The binder covers a patch of the sulfur carrier protein ThiS where strands and loops expose nonpolar side chains and backbone groups, flanked by charged residues and a short helix.

Target sequence: MTHPTPPSTTGARPTTPPAGTTVHPRSTASALVNGEPYPLTAPTTVAALVAALLPELVGDTGDVPRGVAVAIDDAVLPRSTWSSTTLRDGDRVEVVTAVQGG

Starting minibinder, 82 residues: SNLDAADTLIEAIKILYKNLYGSTEELDEIEKEALLEEGEDDEDLTIEAVNEGWKKIKKTKGSPEEIKKTIKKAVKLKKRLQ

Co-folded model of the target and the binder:
Amino acid sequence: MTHPTPPSTTGARPTTPPAGTTVHPRSTASALVNGEPYPLTAPTTVAALVAALLPELVGDTGDVPRGVAVAIDDAVLPRSTWSSTTLRDGDRVEVVTAVQGG
Amino acid sequence: SNLDAADTLIEAIKILYKNLYGSTEELDEIEKEALLEEGEDDEDLTIEAVNEGWKKIKKTKGSPEEIKKTIKKAVKLKKRLQ
Repeated sequence: MTHPTPPSTTGARPTTPPAGTTVHPRSTASALVNGEPYPLTAPTTVAALVAALLPELVGDTGDVPRGVAVAIDDAVLPRSTWSSTTLRDGDRVEVVTAVQGG
Repeated sequence: SNLDAADTLIEAIKILYKNLYGSTEELDEIEKEALLEEGEDDEDLTIEAVNEGWKKIKKTKGSPEEIKKTIKKAVKLKKRLQ
């Protein structure tokens, strides 16, 4: 009797999803962005999230825009970490912008 | 770094204040005053203390008093780290 061993990575991010051998797919991961569900159908960095929500503020540089801030779980995320921070299922994300709602 | 975190928090606080009250003029004045206050030894001048201020701002639904207190700490922290 052999049982497939899930990937075991201590202190590192999991990189291998289980092989698709079931007809019942796992639920779609989602974050909560400004109180709204945001599906995580692909790996999404905070920088990518900001670019998707506010493309005019990010521009072509991909650098951290001014006029926007992000917090995850009530802690403001330093702007230098946005491109290296990947959203996880259940993250509560607040995107704060000065141009929100006019 | 704590400098980057402090800078990010200052920006976040100004954004929130403008969204709630329409202008950052009062915060700009507090920022100027905090930059002129040198040599004060504040026990709570840490990134953790400023993060706690951010949480209190949210809990109080943007209390002007809490916002002004928190941005003052963040500006002084940023200046100390430079």

Binder helices 1 and 3 face this patch. All structures and binding effects described here are computed predictions, not measurements. Each variant makes swaps in the working design, the best binder so far, and is compared with it.

## Variant 1

Binder T8 touches target V76, P78 and R79 and hydrogen-bonds to the R79 backbone, while binder N19 bonds to the target's T97 backbone. What does T8L+N19L do?

Result: Predicted affinity falls sharply, and no reliable pose emerges. Leucine side chains cannot form hydrogen bonds, which may matter at either site.

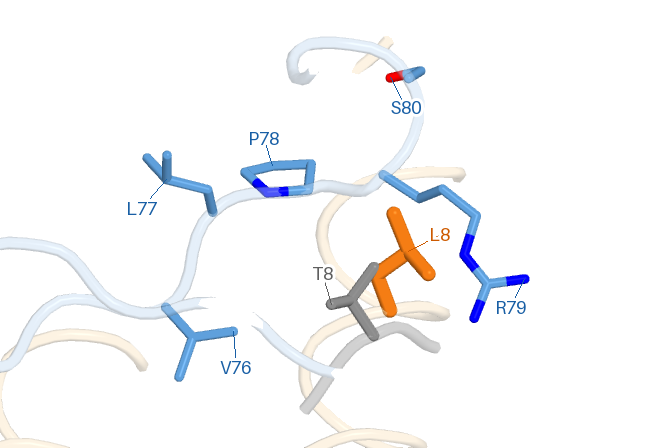
T8L beside target V76 through S80, with the old side chain gray, the new one orange and target residues blue. These views use one predicted model apiece and draw its polar contacts as dashes; only those that persist from model to model count as bonds in the text.

## Variant 2

Binder D7 forms a salt bridge with target R79, as binder K58 does with target D74 and E94. How does D7E+K58M fare?

Result: It ranks lower, and its placement is uncertain. Glutamate keeps the charge at position 7, so losing the lysine's charge is the likelier cause.

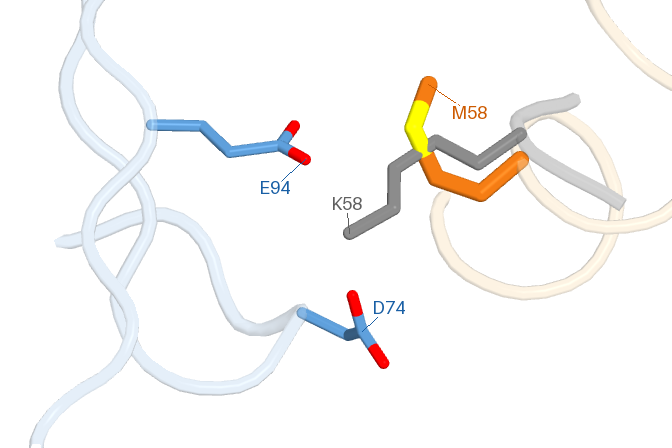
K58M near target D74 and E94.

## Variant 3

Binder T8 lies against target V76, P78 and R79, whereas I57 in binder helix 3 has no lasting target contact. What follows from T8S+I57Y?

Result: Predicted affinity rises, and this becomes the working design. S8 leaves V76 but keeps its other contacts, including the R79 backbone bond. Binder I15 gains target A69, and binder N51 now bonds to the target backbone at D74 and V76. Y57 makes no steady contact. Removing threonine's methyl group may let the helices settle better, though neither swap is tested alone.

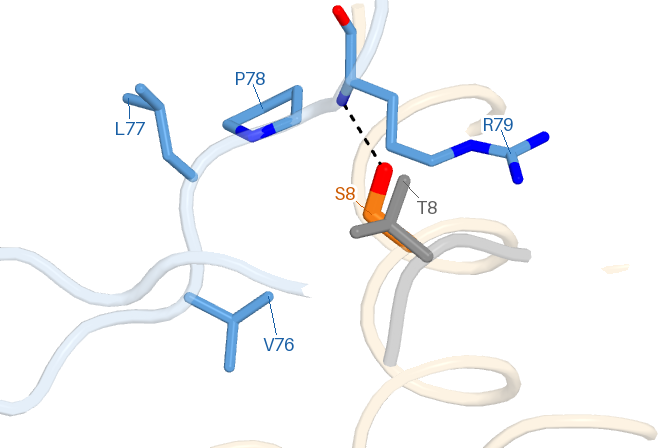
T8S beside target V76, L77, P78 and R79.

## Variant 4

Binder D4 touches target P78 and hydrogen-bonds to S80, including its backbone. Binder I15 nestles among target G67 to A69 and V96 to A98. How does D4E+I15L compare?

Result: Predicted binding is much weaker. E4 still bonds to S80 but loses its backbone and P78, L15 loses T97, and binder N51 releases target D74. Charge and hydrophobicity are preserved, suggesting that length or branching matters.

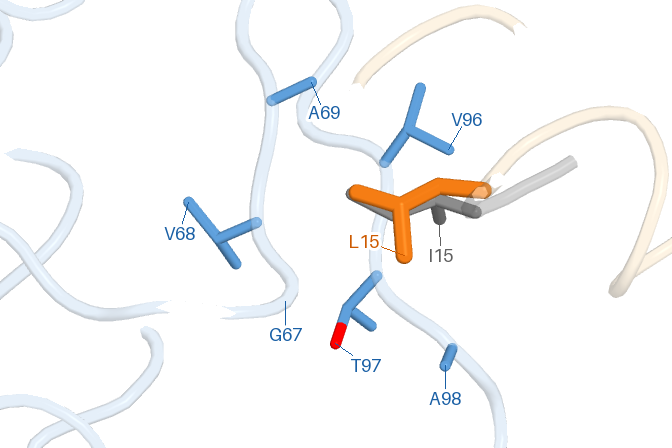
I15L among target G67 to A69 and V96 to A98.

## Variant 5

Binder S8, E11 and N51 all hydrogen-bond to target backbone: S8 at R79, E11 at G67, and N51 at D74 and V76. What happens with S8N+E11D+N51Y?

Result: The variant ranks far lower and cannot be placed with confidence. Such bonds need precise geometry, which a change in reach or bulk could upset.

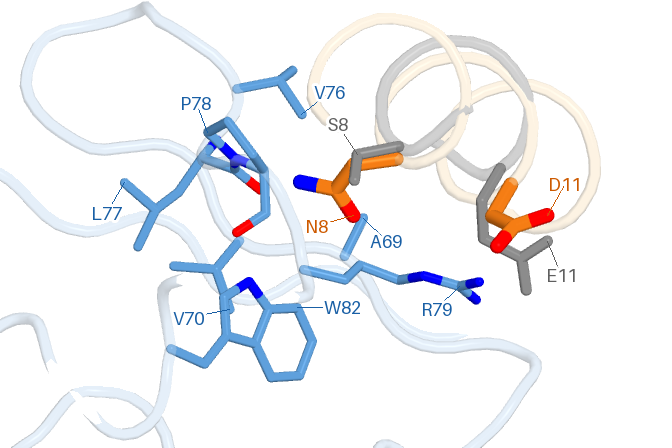
S8N+E11D laid onto the earlier design's pose, near target A69, V76, P78 and R79.

## Variant 6

In binder helix 3, W54 rests on target A71 and V76, and K58 pairs with target D74 and E94. What is the effect of W54V+K58N?

Result: The pair is predicted to diminish binding. V54 reaches only V76, and N58 touches D74 and bonds to its backbone without salt bridges. Binder D4 also loses target P78 and its bonds to S80. Reduced nonpolar cover and lost charge pairing may each contribute.

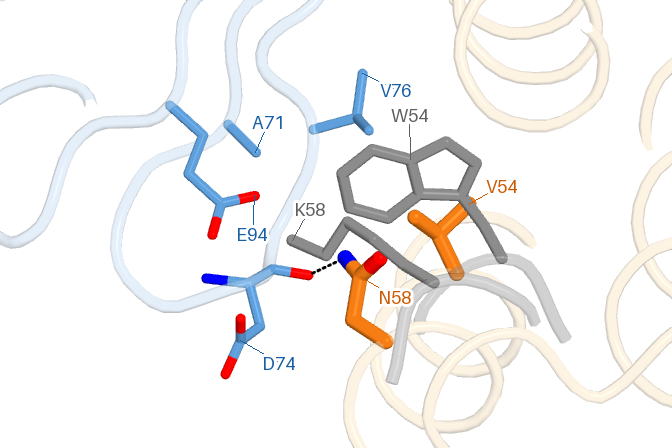
W54V+K58N near target A71, D74, V76 and E94.

## Variant 7

Neither D42, in a binder loop, nor I71, in binder helix 4, steadily touches the target. Where does D42E+I71F rank?

Result: It ranks higher and becomes the working design. E42 and F71 also stay off the target, so contacts do not explain the gain.

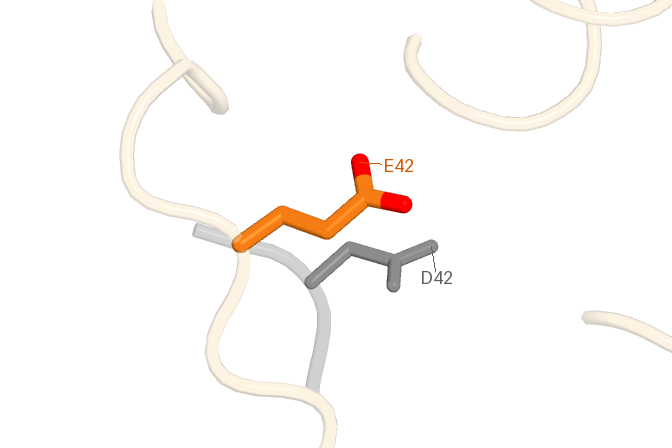
D42E, with no target residue close enough to draw.

## Variant 8

Binder loop residues S23, D44 and G62 have no persistent partner on the target. What does S23T+D44G+G62A do?

Result: These swaps are predicted to boost binding, and all join the working design. None creates a steady contact. An effect on the binder's own shape is possible, but the cause is unclear.

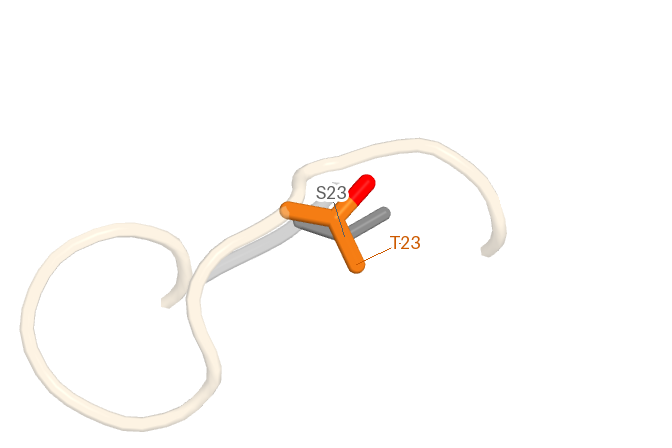
S23T, with no target residue within drawing range.

## Variant 9

Binder D4 now bonds to the target backbone at R79 and S80, and binder E11 does so at G67. How does D4F+E11K fare?

Result: Predicted affinity falls steeply, leaving no dependable pose. Phenylalanine cannot replace aspartate's hydrogen bonds, and lysine may be unwelcome on a surface bearing target R66 and R79.

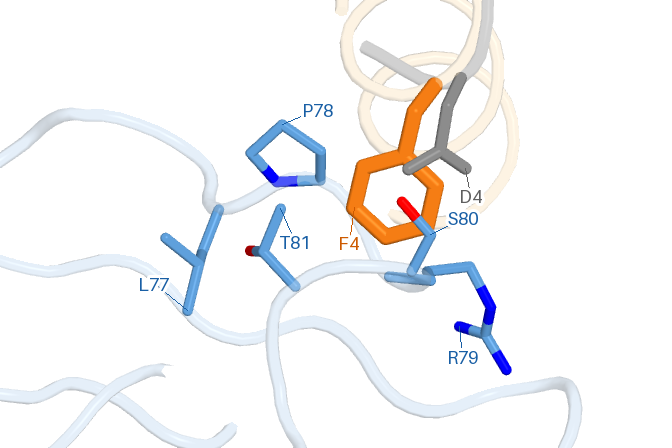
D4F laid onto the earlier design's pose, beside target L77 through T81.

## Variant 10

Binder D4 holds target P78 to S80, binder A5 touches P78, and binder Y57 lacks a steady partner. What comes of D4E+A5T+Y57I?

Result: Predicted binding is weaker. E4 keeps only a bond to S80, and T5 merely grazes target V76 and P78. Binder S8 loses its packing against P78 and R79, although binder E11 gains target R66. As in variant 4, glutamate seems too long to reproduce aspartate's backbone bonds.

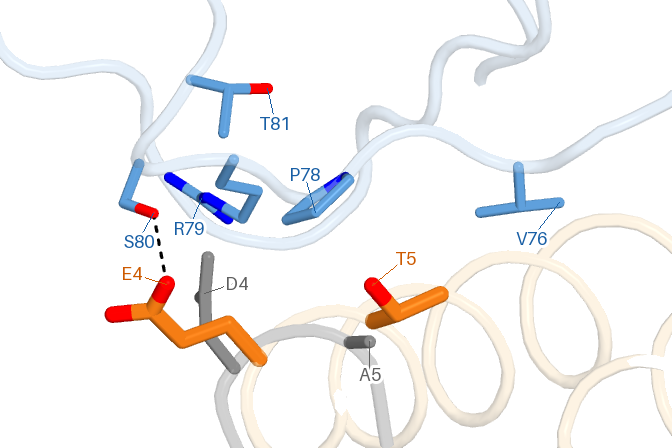
D4E+A5T near target V76 and P78 through T81.

## Variant 11

Binder S8 sits against target P78 and R79, while K59 in binder helix 3 only brushes target D74. How does S8T+K59N compare?

Result: It ranks far lower. T8 keeps the R79 backbone bond and touches target V76 again, while N59 remains marginal. Together with variant 3, this suggests that threonine's extra methyl group fits poorly, though the lost charge at 59 could contribute.

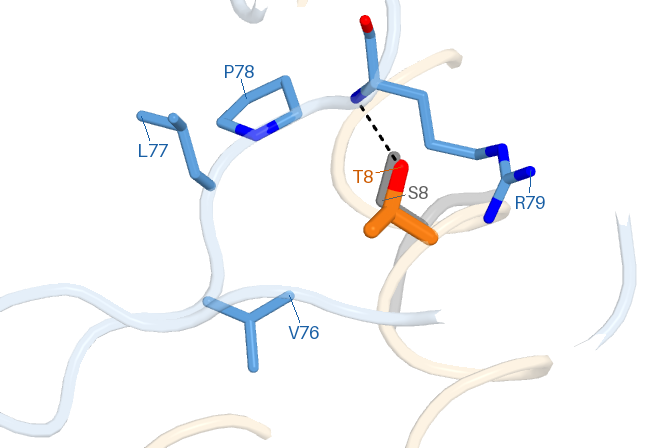
S8T beside target V76 through R79.

## Variant 12

Binder I15 covers target G67 to A69, V96 and T97, and binder K58 bridges target D74 and E94. What follows from I15Q+K58N?

Result: Predicted affinity falls greatly, and the pose is unresolved. Glutamine probably suits the nonpolar patch poorly, and asparagine offers the acids no opposing charge.

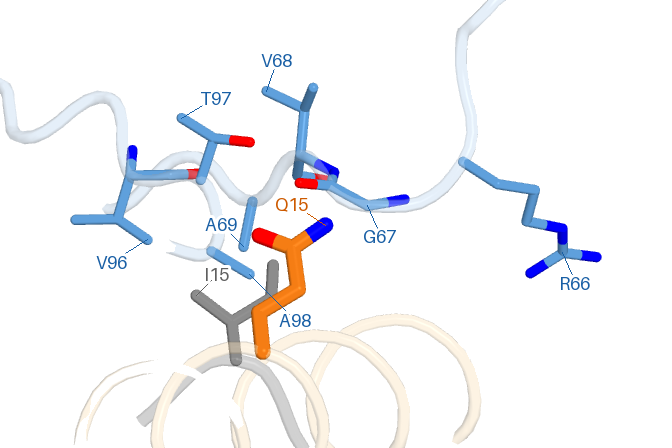
I15Q laid onto the earlier design's pose, near target R66 to A69 and V96 to A98.

## Variant 13

Binder D4 bonds to target R79 and S80. Binder A12 and W54 both touch target V76, with W54 extending to A71 and D74. What does D4A+A12S+W54Y do?

Result: Predicted binding is far weaker, with no trustworthy pose. Losing aspartate's bonds, making the cover over V76 more polar, or both could be responsible.

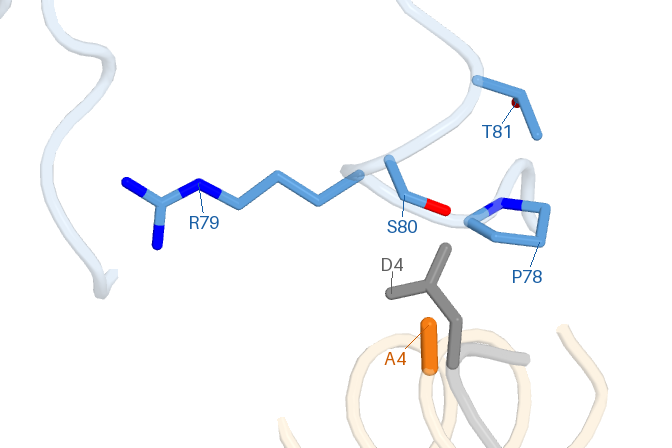
D4A beside target P78, R79, S80 and T81.

## Variant 14

Binder A5 and S8 both touch target P78, and S8 bonds to the R79 backbone. Where does A5K+S8D rank?

Result: It ranks lower. Both new residues keep those contacts, and D8 adds a salt bridge to R79. However, binder D4 loses its bonds to the target backbone at R79 and S80, which may outweigh the new charge pair.

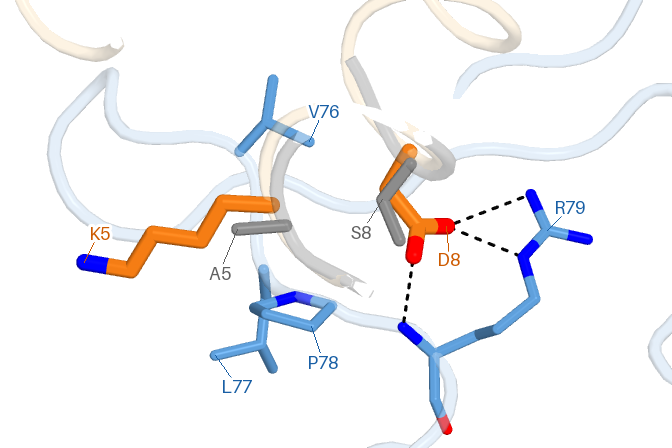
A5K+S8D beside target V76 through R79.

## Variant 15

Binder S8 and E11 bond to the target backbone at R79 and G67, respectively. What happens with S8N+E11A?

Result: The swaps are predicted to diminish binding greatly. The binder adopts a different pose, in which neither new residue steadily touches the target. The original bonds may help hold helix 1 in register.

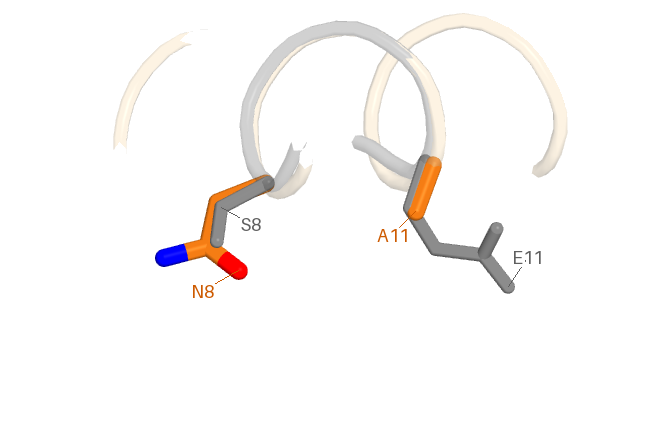
S8N+E11A, with the old binder laid onto the new pose and no target residue near enough to draw.

## Variant 16

Binder A5 meets target P78, binder S8 meets P78 and R79, and binder Y57 has no lasting contact. How does A5L+S8D+Y57A fare?

Result: Predicted affinity is about unchanged, and the working design stays. L5 touches target V76 as well as P78, and D8 adds the R79 salt bridge. Meanwhile, binder D4 loses its R79 bond and its packing against target S80, and binder A12 leaves V76. Gains and losses may cancel.

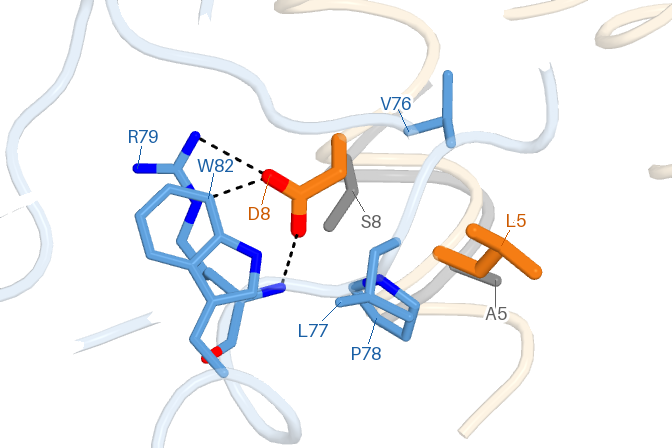
A5L+S8D near target V76 through R79 and W82.

## Variant 17

Binder E11 bonds to the backbone of target G67, and binder I15 lies across G67 to A69, V96 and T97. What is the effect of E11P+I15V?

Result: Predicted binding is much weaker, and no convincing pose is found. Proline likely distorts helix 1 while removing a hydrogen bond, and valine may underfill the patch.

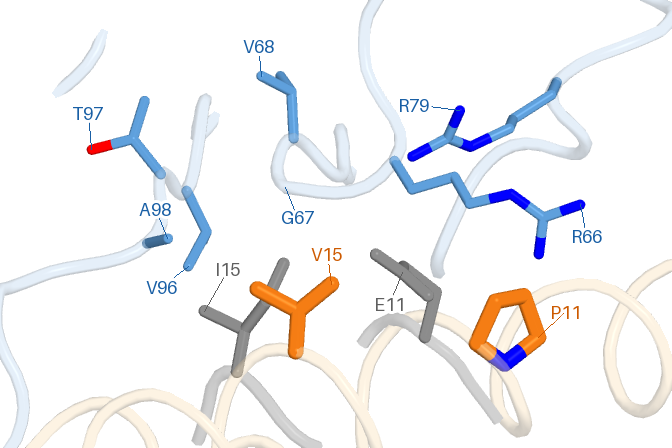
E11P+I15V near target R66 to V68, R79 and V96 to A98.

## What the predictions favor

The best design is variant 8, which carries T8S+S23T+D42E+D44G+I57Y+G62A+I71F and ranks far higher than the start. Of its new residues, only S8 steadily touches the target.

Final sequence: SNLDAADSLIEAIKILYKNLYGTTEELDEIEKEALLEEGEDEEGLTIEAVNEGWKKYKKTKASPEEIKKTFKKAVKLKKRLQ

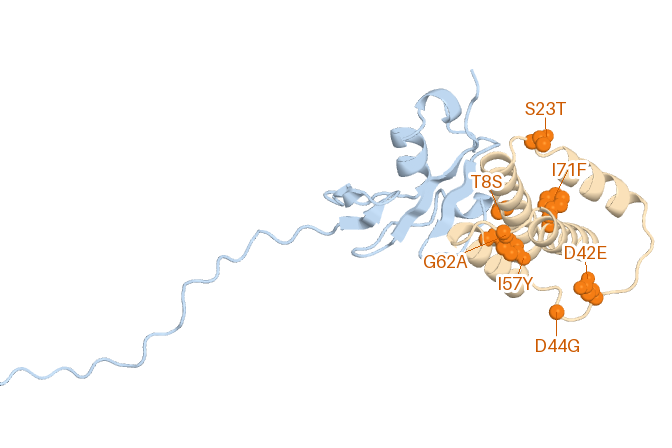
The final complex, with the target pale blue, the binder pale orange and side chains that differ from the start as orange spheres.

Because swaps always come in groups, preferences at single positions are inferences. On binder helix 1, the predictions favor polar side chains sized to reach target backbone: aspartate at 4 for R79 and S80, serine at 8 for R79, glutamate at 11 for G67, and asparagine at 19 for T97 and V99. Isoleucine at 15 suits the nonpolar patch around target V68 and V96.

On binder helix 3, they favor asparagine at 51 for the target backbone at D74 and V76, a large aromatic tryptophan at 54 over A71 and V76, and a positive lysine at 58 for D74 and E94.

The predictions argue against lengthening or removing the binder's aspartate at 4, placing threonine, asparagine or leucine at 8, replacing E11 or I15, shrinking W54, and neutralizing K58. They favor preserving these contacts while exploring positions away from the interface.